Residue Changes at the Interface of a Two-Helix Minibinder and a Bacterial PAS Domain

The most distinctive residue of the site studied here was an aspartate, the only acidic side chain in a surface made mostly of greasy and uncharged polar residues. It belonged to a PAS domain S-box protein from Bacteria; PAS domains are widespread sensory modules. The binder was a 65-residue minibinder that met the target with two helices.

Target sequence: MKGVIKNIDELFKLIVESSYDGIYVTDGNANTIFLNQSYENITGINKKDLIGKNMKTLVKNGVFNESSSLVAIKERKKVTINQKLKSGKNILVTGTPVFDENNNIIYVVTNVRDMKELEKLEKELFEAKELTEKYKKEIEKIKRDIYNENFITSNIKMEKYYN

Starting design: MSEIERLKARLLAAFERNHEAIREKAETPSSSPRYQELDREIDRLFAEAERLFNELVEAMRREEQ

The aspartate was D27 of the target, on a strand, and in the starting design it was hydrogen-bonded by H19 of the binder's helix 1. Around it lay the greasy target residues I8, L11, F12, I15 and V16 on helices and I33 and F34 on strands, with K47 adding a positive charge. All structures and binding effects below were computed, not measured, and the predictions could be wrong. Each variant was compared with the incumbent, the best design up to that point.

The F46L, A49R variant was set against the starting design, and its predicted binding was found to be far inferior, so the incumbent stayed. Both positions sat on helix 2. F46 had packed against the target's T32, I33, F34 and I51, and the small A49 against F34. The model reached no trustworthy placement for the variant, so its new contacts could not be read. A long, charged arginine was probably a poor replacement for alanine beside F34, although the two mutations were not separated.

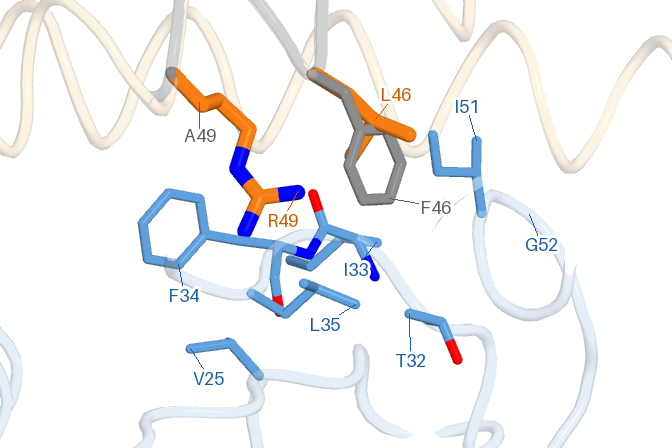
Close-up of F46L and A49R near the target's I33, F34 and I51, with the old side chains gray, the new ones orange and the target's residues blue. Here and below, any dashes link polar atoms that lie close in one sampled model; a bond that most other predictions lack is treated as absent in the text.

Predicted binding affinity following F46H and F53Y, both on helix 2, turned out higher, and this variant became the incumbent. H46 packed on the target's F34, K47 and I51 and hydrogen-bonded to the backbone of L35. F53 had been buried among I15, S19, I23, F34 and N36; Y53 kept F34 and N36 and added hydrogen bonds to N36 and to the backbone of I15. The likely benefit was polar groups that found partners while the rings stayed in contact, but the shares of the two mutations remained unknown.

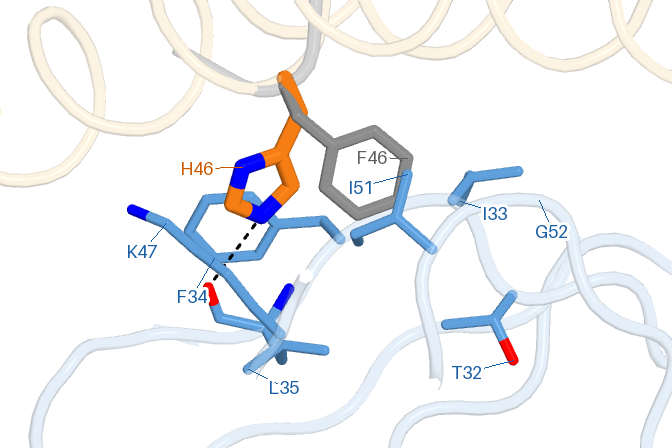
Close-up of F46H beside the target's F34, L35, K47 and I51.

With D43Y and V57M in helix 2, the binder's affinity for the target was predicted to rise, and the variant was carried forward. D43 had held no steady contact in the incumbent, whereas Y43 packed on the target's K48 and I51. V57 had only grazed V16, whereas M57 reached both V16 and S19. Larger side chains plausibly covered more of the target here. Elsewhere H46 exchanged K47 for L35, and Y53 lost its bond to the backbone of I15.

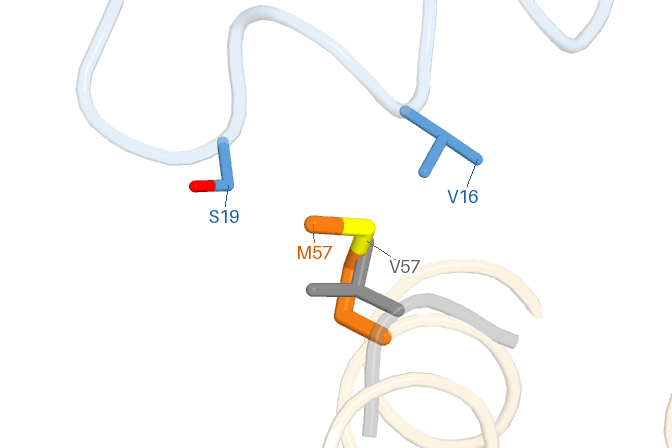
Close-up of V57M beside the target's V16 and S19.

The E50M, L56M variant was set against the incumbent, and its predicted binding was found to be inferior; the incumbent was retained. On helix 2, E50 had formed a salt bridge with the target's K47, despite lying near the like-charged E40. M50 packed instead on F34 and N36. L56 had packed on F12, and M56 did the same. The lost charge pairing with K47 was a reasonable explanation, though the paired mutations left it unproven.

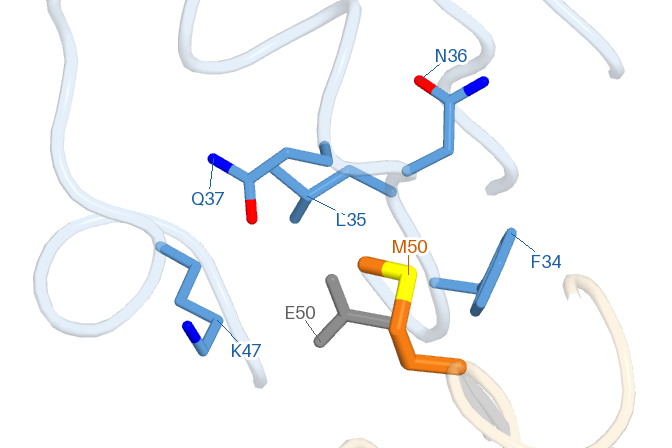
Close-up of E50M near the target's F34, N36 and K47.

Predicted binding affinity following K8I and E16V, both on helix 1, turned out far lower, and the incumbent stood. K8 had packed on the target's F12, and E16 had hydrogen-bonded to Y107. No dependable arrangement of the complex emerged for the variant. Valine cannot make the side-chain hydrogen bond that E16 had offered Y107, which may have contributed, but K8I could equally have been responsible.

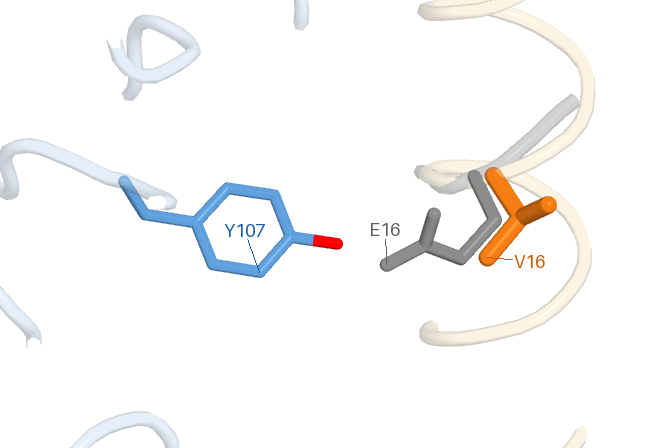
Close-up of E16V at the target's Y107, with the variant laid onto the earlier design's pose.

With N18Q in helix 1 and E50M in helix 2, the binder's affinity was predicted to fall by a large margin, and the variant was set aside. N18 had packed on the target's I33 and hydrogen-bonded to that residue's backbone, while E50 had paired with K47. The modelled complex was too uncertain to show what replaced them. Glutamine keeps the amide of asparagine but is longer, so a poorer fit at I33 was possible; the loss of charge at position 50 was another candidate.

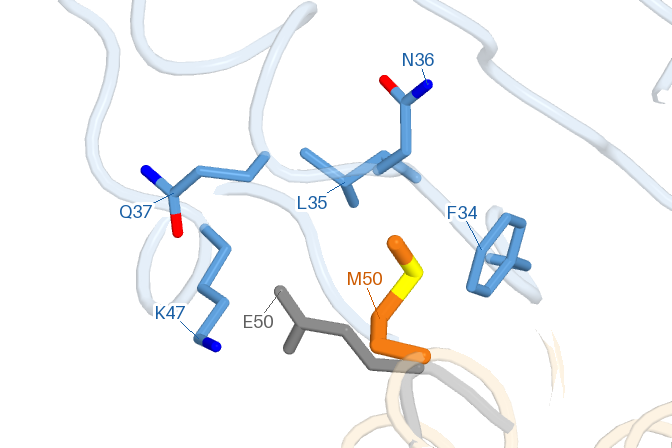
Close-up of E50M near the target's F34, N36 and K47, with the variant laid onto the earlier design's pose.

The H19Y, Y43F variant was set against the incumbent, and its predicted binding was found to be far inferior, leaving the incumbent in place. On helix 1, H19 had both packed on and hydrogen-bonded to the target's D27; Y19 kept the packing but not the bond. On helix 2, F43 packed on K48 and I51 just as Y43 had. The missing bond to D27 was the clearest difference, although the effect of Y43F was not isolated.

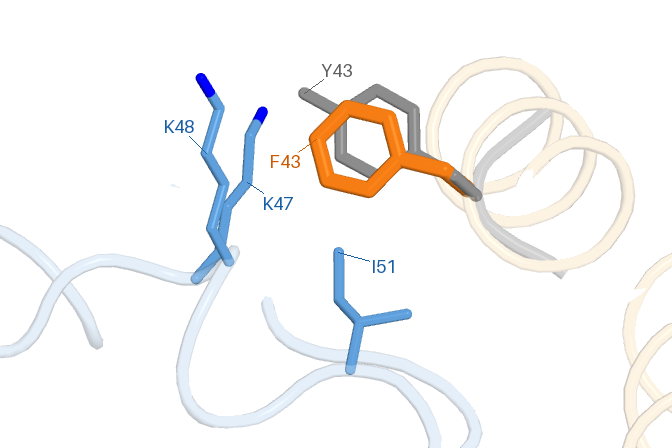
Close-up of Y43F beside the target's K48 and I51.

Predicted binding affinity following K8L and L12A in helix 1 turned out far lower, and neither mutation was kept. L8 packed on the target's I8 as well as F12. L12, however, had packed on I8, F12 and Y107, and A12 made only marginal contact with I8, L11 and Y107. Neighbouring binder residues L11, F15 and L56 also lost contacts, while Y53 gained I23. Alanine's small size probably left the greasy surface poorly filled, a loss that the extra contact from L8 did not offset.

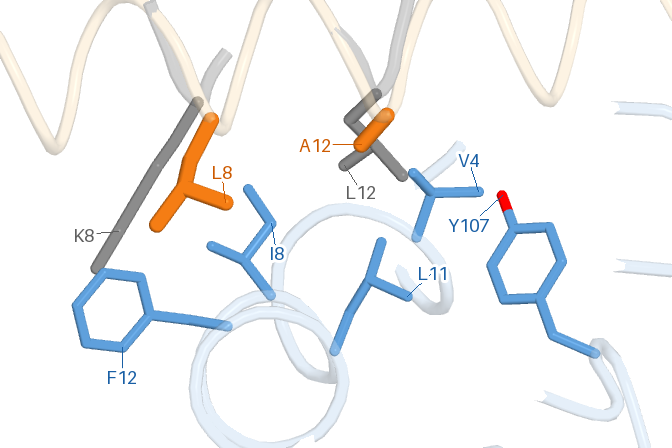
Close-up of K8L and L12A near the target's I8, F12 and Y107.

With Y53F as its only mutation, the binder's affinity for the target was predicted to fall by a large margin, so Y53 was retained. This helix 2 residue had packed on the target's I15, F34 and N36 and hydrogen-bonded to N36. F53 kept all the packing and added I23, but it could not make the hydrogen bond. Because phenylalanine differs from tyrosine only in lacking the hydroxyl, the comparison pointed to that group, and probably its bond to N36, as important.

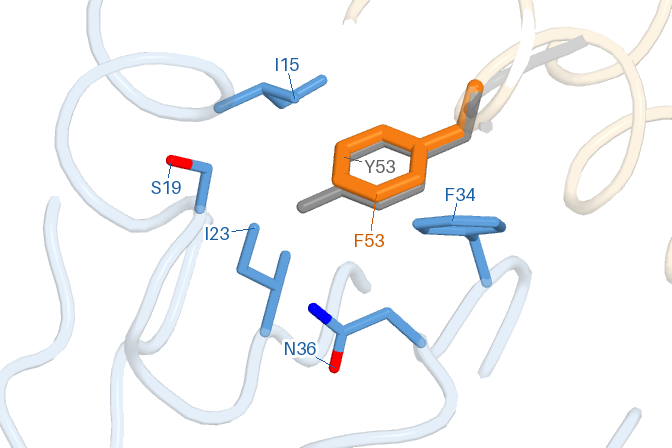
Close-up of Y53F near the target's I15, I23, F34 and N36.

The L12A, E50K variant was set against the incumbent, and its predicted binding was found to be far inferior; no change was adopted. L12 had supplied greasy contact with the target's I8, F12 and Y107 from helix 1, and E50 a salt bridge to K47 from helix 2. The complex could not be modelled with confidence. Lysine at position 50 would have set like charge against K47, a probable penalty, but the smaller side chain at position 12 could have contributed as well.

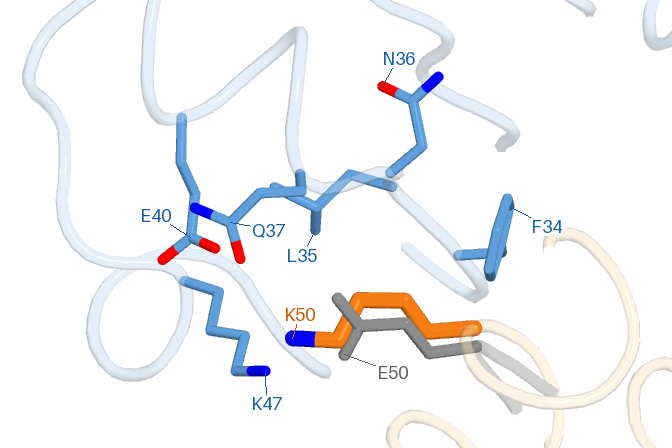
Close-up of E50K near the target's E40 and K47, with the variant laid onto the earlier design's pose.

Predicted binding affinity following H19S, a single mutation in helix 1, turned out higher, and the variant became the incumbent. S19 still packed on the target's D27 and hydrogen-bonded to it, as H19 had. Meanwhile L12 lost its contact with F12, and Y43 lost K48. The listed contacts therefore did not explain the gain; they showed only that a much smaller polar side chain could preserve the link to D27.

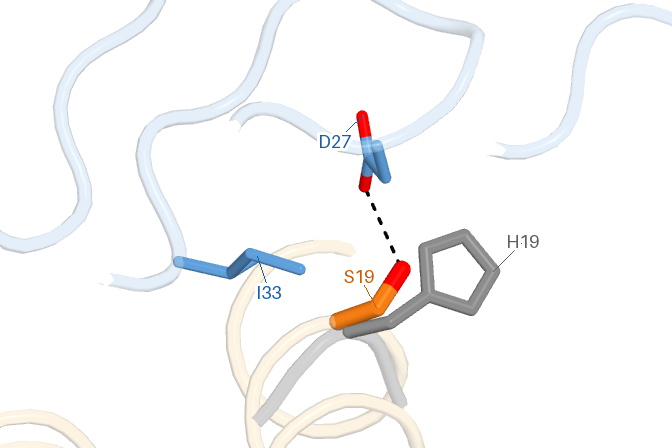
Close-up of H19S beside the target's D27 and I33.

With R23N and K25R in helix 1, the binder's affinity was predicted to rise, and both mutations were carried forward. Neither R23 nor K25 had held a steady contact with the target. N23 formed hydrogen bonds to D27, N29 and N31, and R25 formed one to the backbone of G52. The new polar contacts offered a plausible reason for the improvement, which could not be divided between the two mutations.

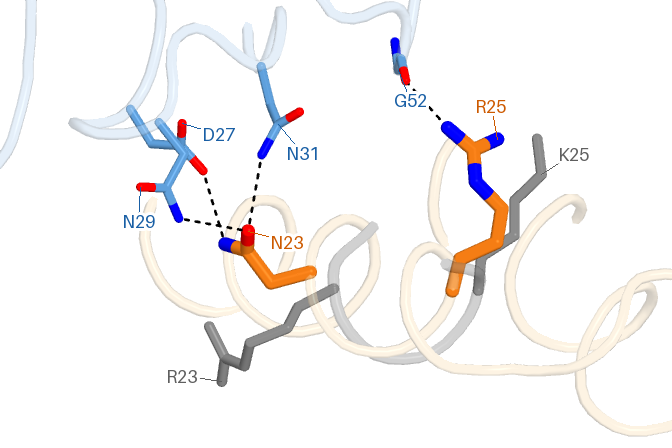
Close-up of R23N and K25R near the target's D27, N29, N31 and G52.

The L12A, N18L variant was set against the incumbent, and its predicted binding was found to be far inferior, so the incumbent was kept. Both residues lay on helix 1. L12 had packed on the target's I8 and Y107, and A12 kept only I8. N18 had packed on I33 and bonded to its backbone; L18 retained the packing alone, since leucine has no polar group to form such a bond. The binder also shifted on the target, and N23 lost its bonds to D27 and N29. Both mutations removed contacts, so neither could be singled out.

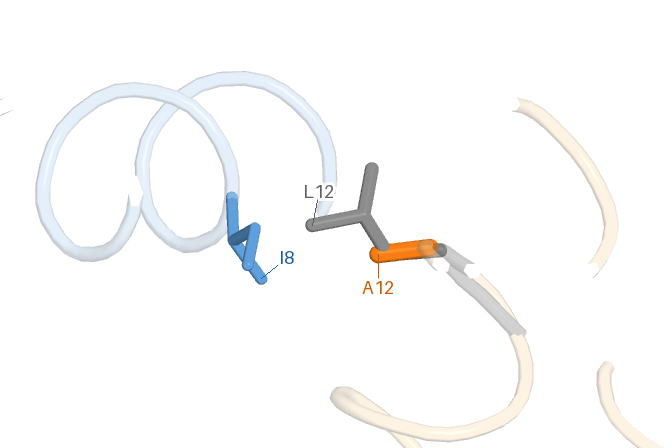
Close-up of L12A at the target's I8, with the old binder laid onto the new pose.

Predicted binding affinity following E16M in helix 1 and M60E in helix 2 turned out far lower, and the variant was not adopted. E16 by then made only slight contact with the target's Y107, while M60 packed on V16. No reliable pose was obtained. Placing a charged glutamate against the greasy V16 was a likely cost, but the effect of E16M could not be excluded.

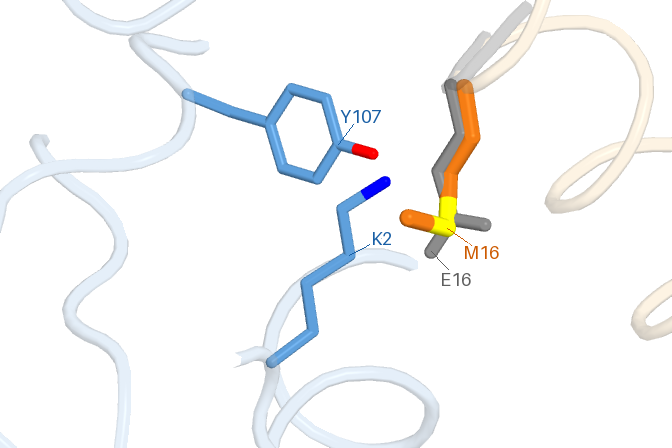
Close-up of E16M near the target's K2 and Y107, with the variant laid onto the earlier design's pose.

With L12R and E16P in helix 1, the binder's affinity for the target was predicted to fall, and the incumbent remained. R12 packed on the target's I8 and F12 and formed a salt bridge with D9, but lost the contact with Y107. P16 grazed Y107 much as E16 had. Proline commonly disrupts helices, which may have outweighed the new salt bridge, although the contacts alone did not settle the matter.

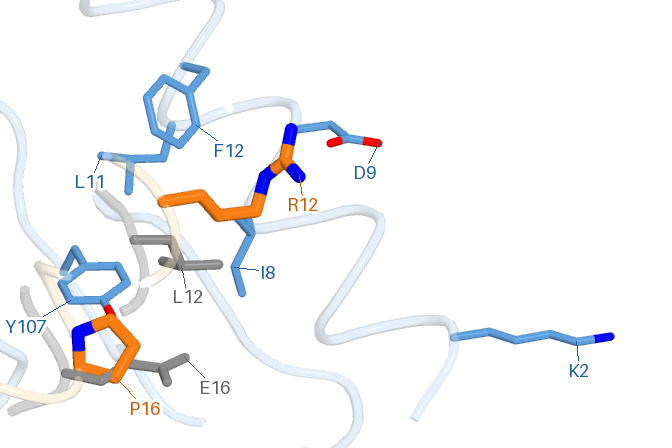
Close-up of L12R and E16P near the target's I8, D9, F12 and Y107.

The N18D, A49V variant was set against the incumbent, and its predicted binding was found to be far inferior; the incumbent was unchanged. On helix 1, D18 still packed on the target's I33 but lost the hydrogen bond to its backbone. On helix 2, V49 packed on F34 as A49 had, yet nearby H46 lost F34 and L35 while gaining I33, and Y43 lost I51. The lost bond at position 18 was one probable factor, with the bulkier valine another.

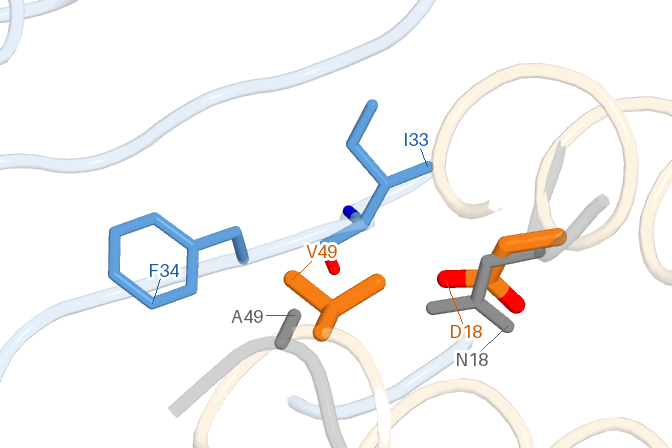
Close-up of N18D and A49V near the target's I33 and F34.

Predicted binding affinity following S19M in helix 1 and E50Q in helix 2 turned out lower, and neither mutation was carried forward. M19 packed on the target's D27, I33 and Y107 but lost the hydrogen bond to D27, and N23 lost its bonds to D27, N29 and N31. Q50 packed on F34 in place of the contact and salt bridge with K47. The uncharged replacements probably gave up more in polar pairing than they gained in packing, though their separate effects were unresolved.

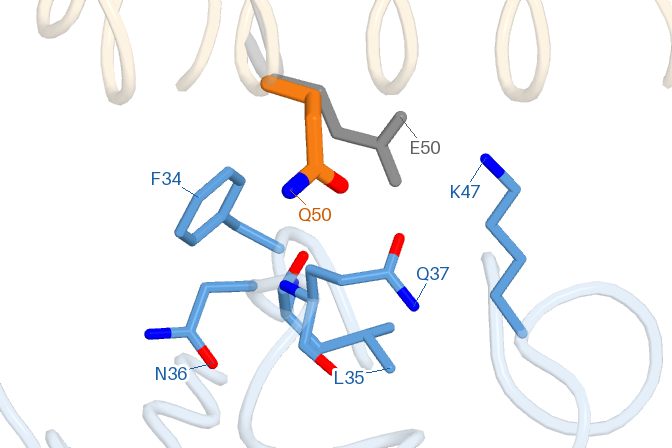
Close-up of E50Q near the target's F34, N36 and K47.

The overall best design was therefore the one that combined F46H, F53Y, D43Y, V57M, H19S, R23N and K25R. Its binding was predicted to be far stronger than that of the starting design.

Best design: MSEIERLKARLLAAFERNSEAINERAETPSSSPRYQELDREIYRLHAEAERLYNELMEAMRREEQ

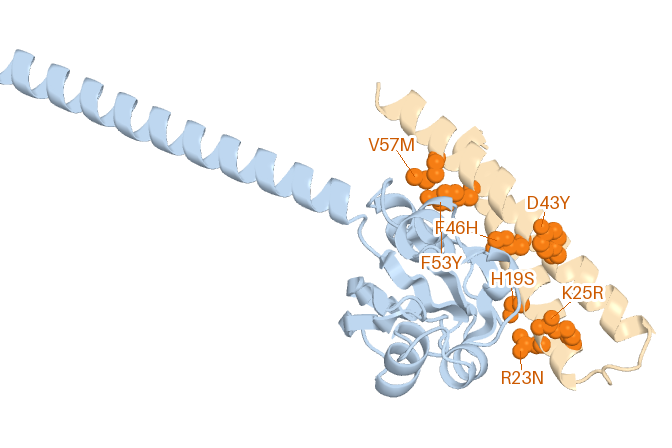
The whole complex, with the target pale blue, the binder pale orange and the side chains that differ from the starting design shown as orange spheres.

Overall, the predictions favored a binder that covered the target's greasy surface while meeting its polar groups at a few specific points. The clearest evidence came from position 53, where a tyrosine was favored: removing its hydroxyl alone was costly even though the packing survived. At position 19, serine was favored over histidine in a single change, while tyrosine and methionine, which lost the bond to D27, appeared only in weaker combinations. A small polar residue there, with N23 beside it to engage D27, N29 and N31 and R25 to reach the backbone of G52, suited this edge of the site.

Other lessons were less certain because mutations came together. Position 12 appeared to need a full-sized greasy residue against I8 and Y107, since every variant with alanine or arginine there fared worse. Position 18 appeared to need asparagine, which joined packing on I33 to a bond with its backbone; glutamine, leucine and aspartate all occurred in much weaker variants. Position 50 appeared to need a negative charge for K47, as methionine, lysine and glutamine never accompanied a gain. Position 49 seemed best left as a small alanine against F34, and position 60 as a greasy residue against V16. H46, Y43 and M57 belonged to favored pairs, without individual proof. The predictions thus advised against shrinking L12, placing a positive charge opposite K47, or trading the polar contacts at D27, I33 and N36 for packing alone.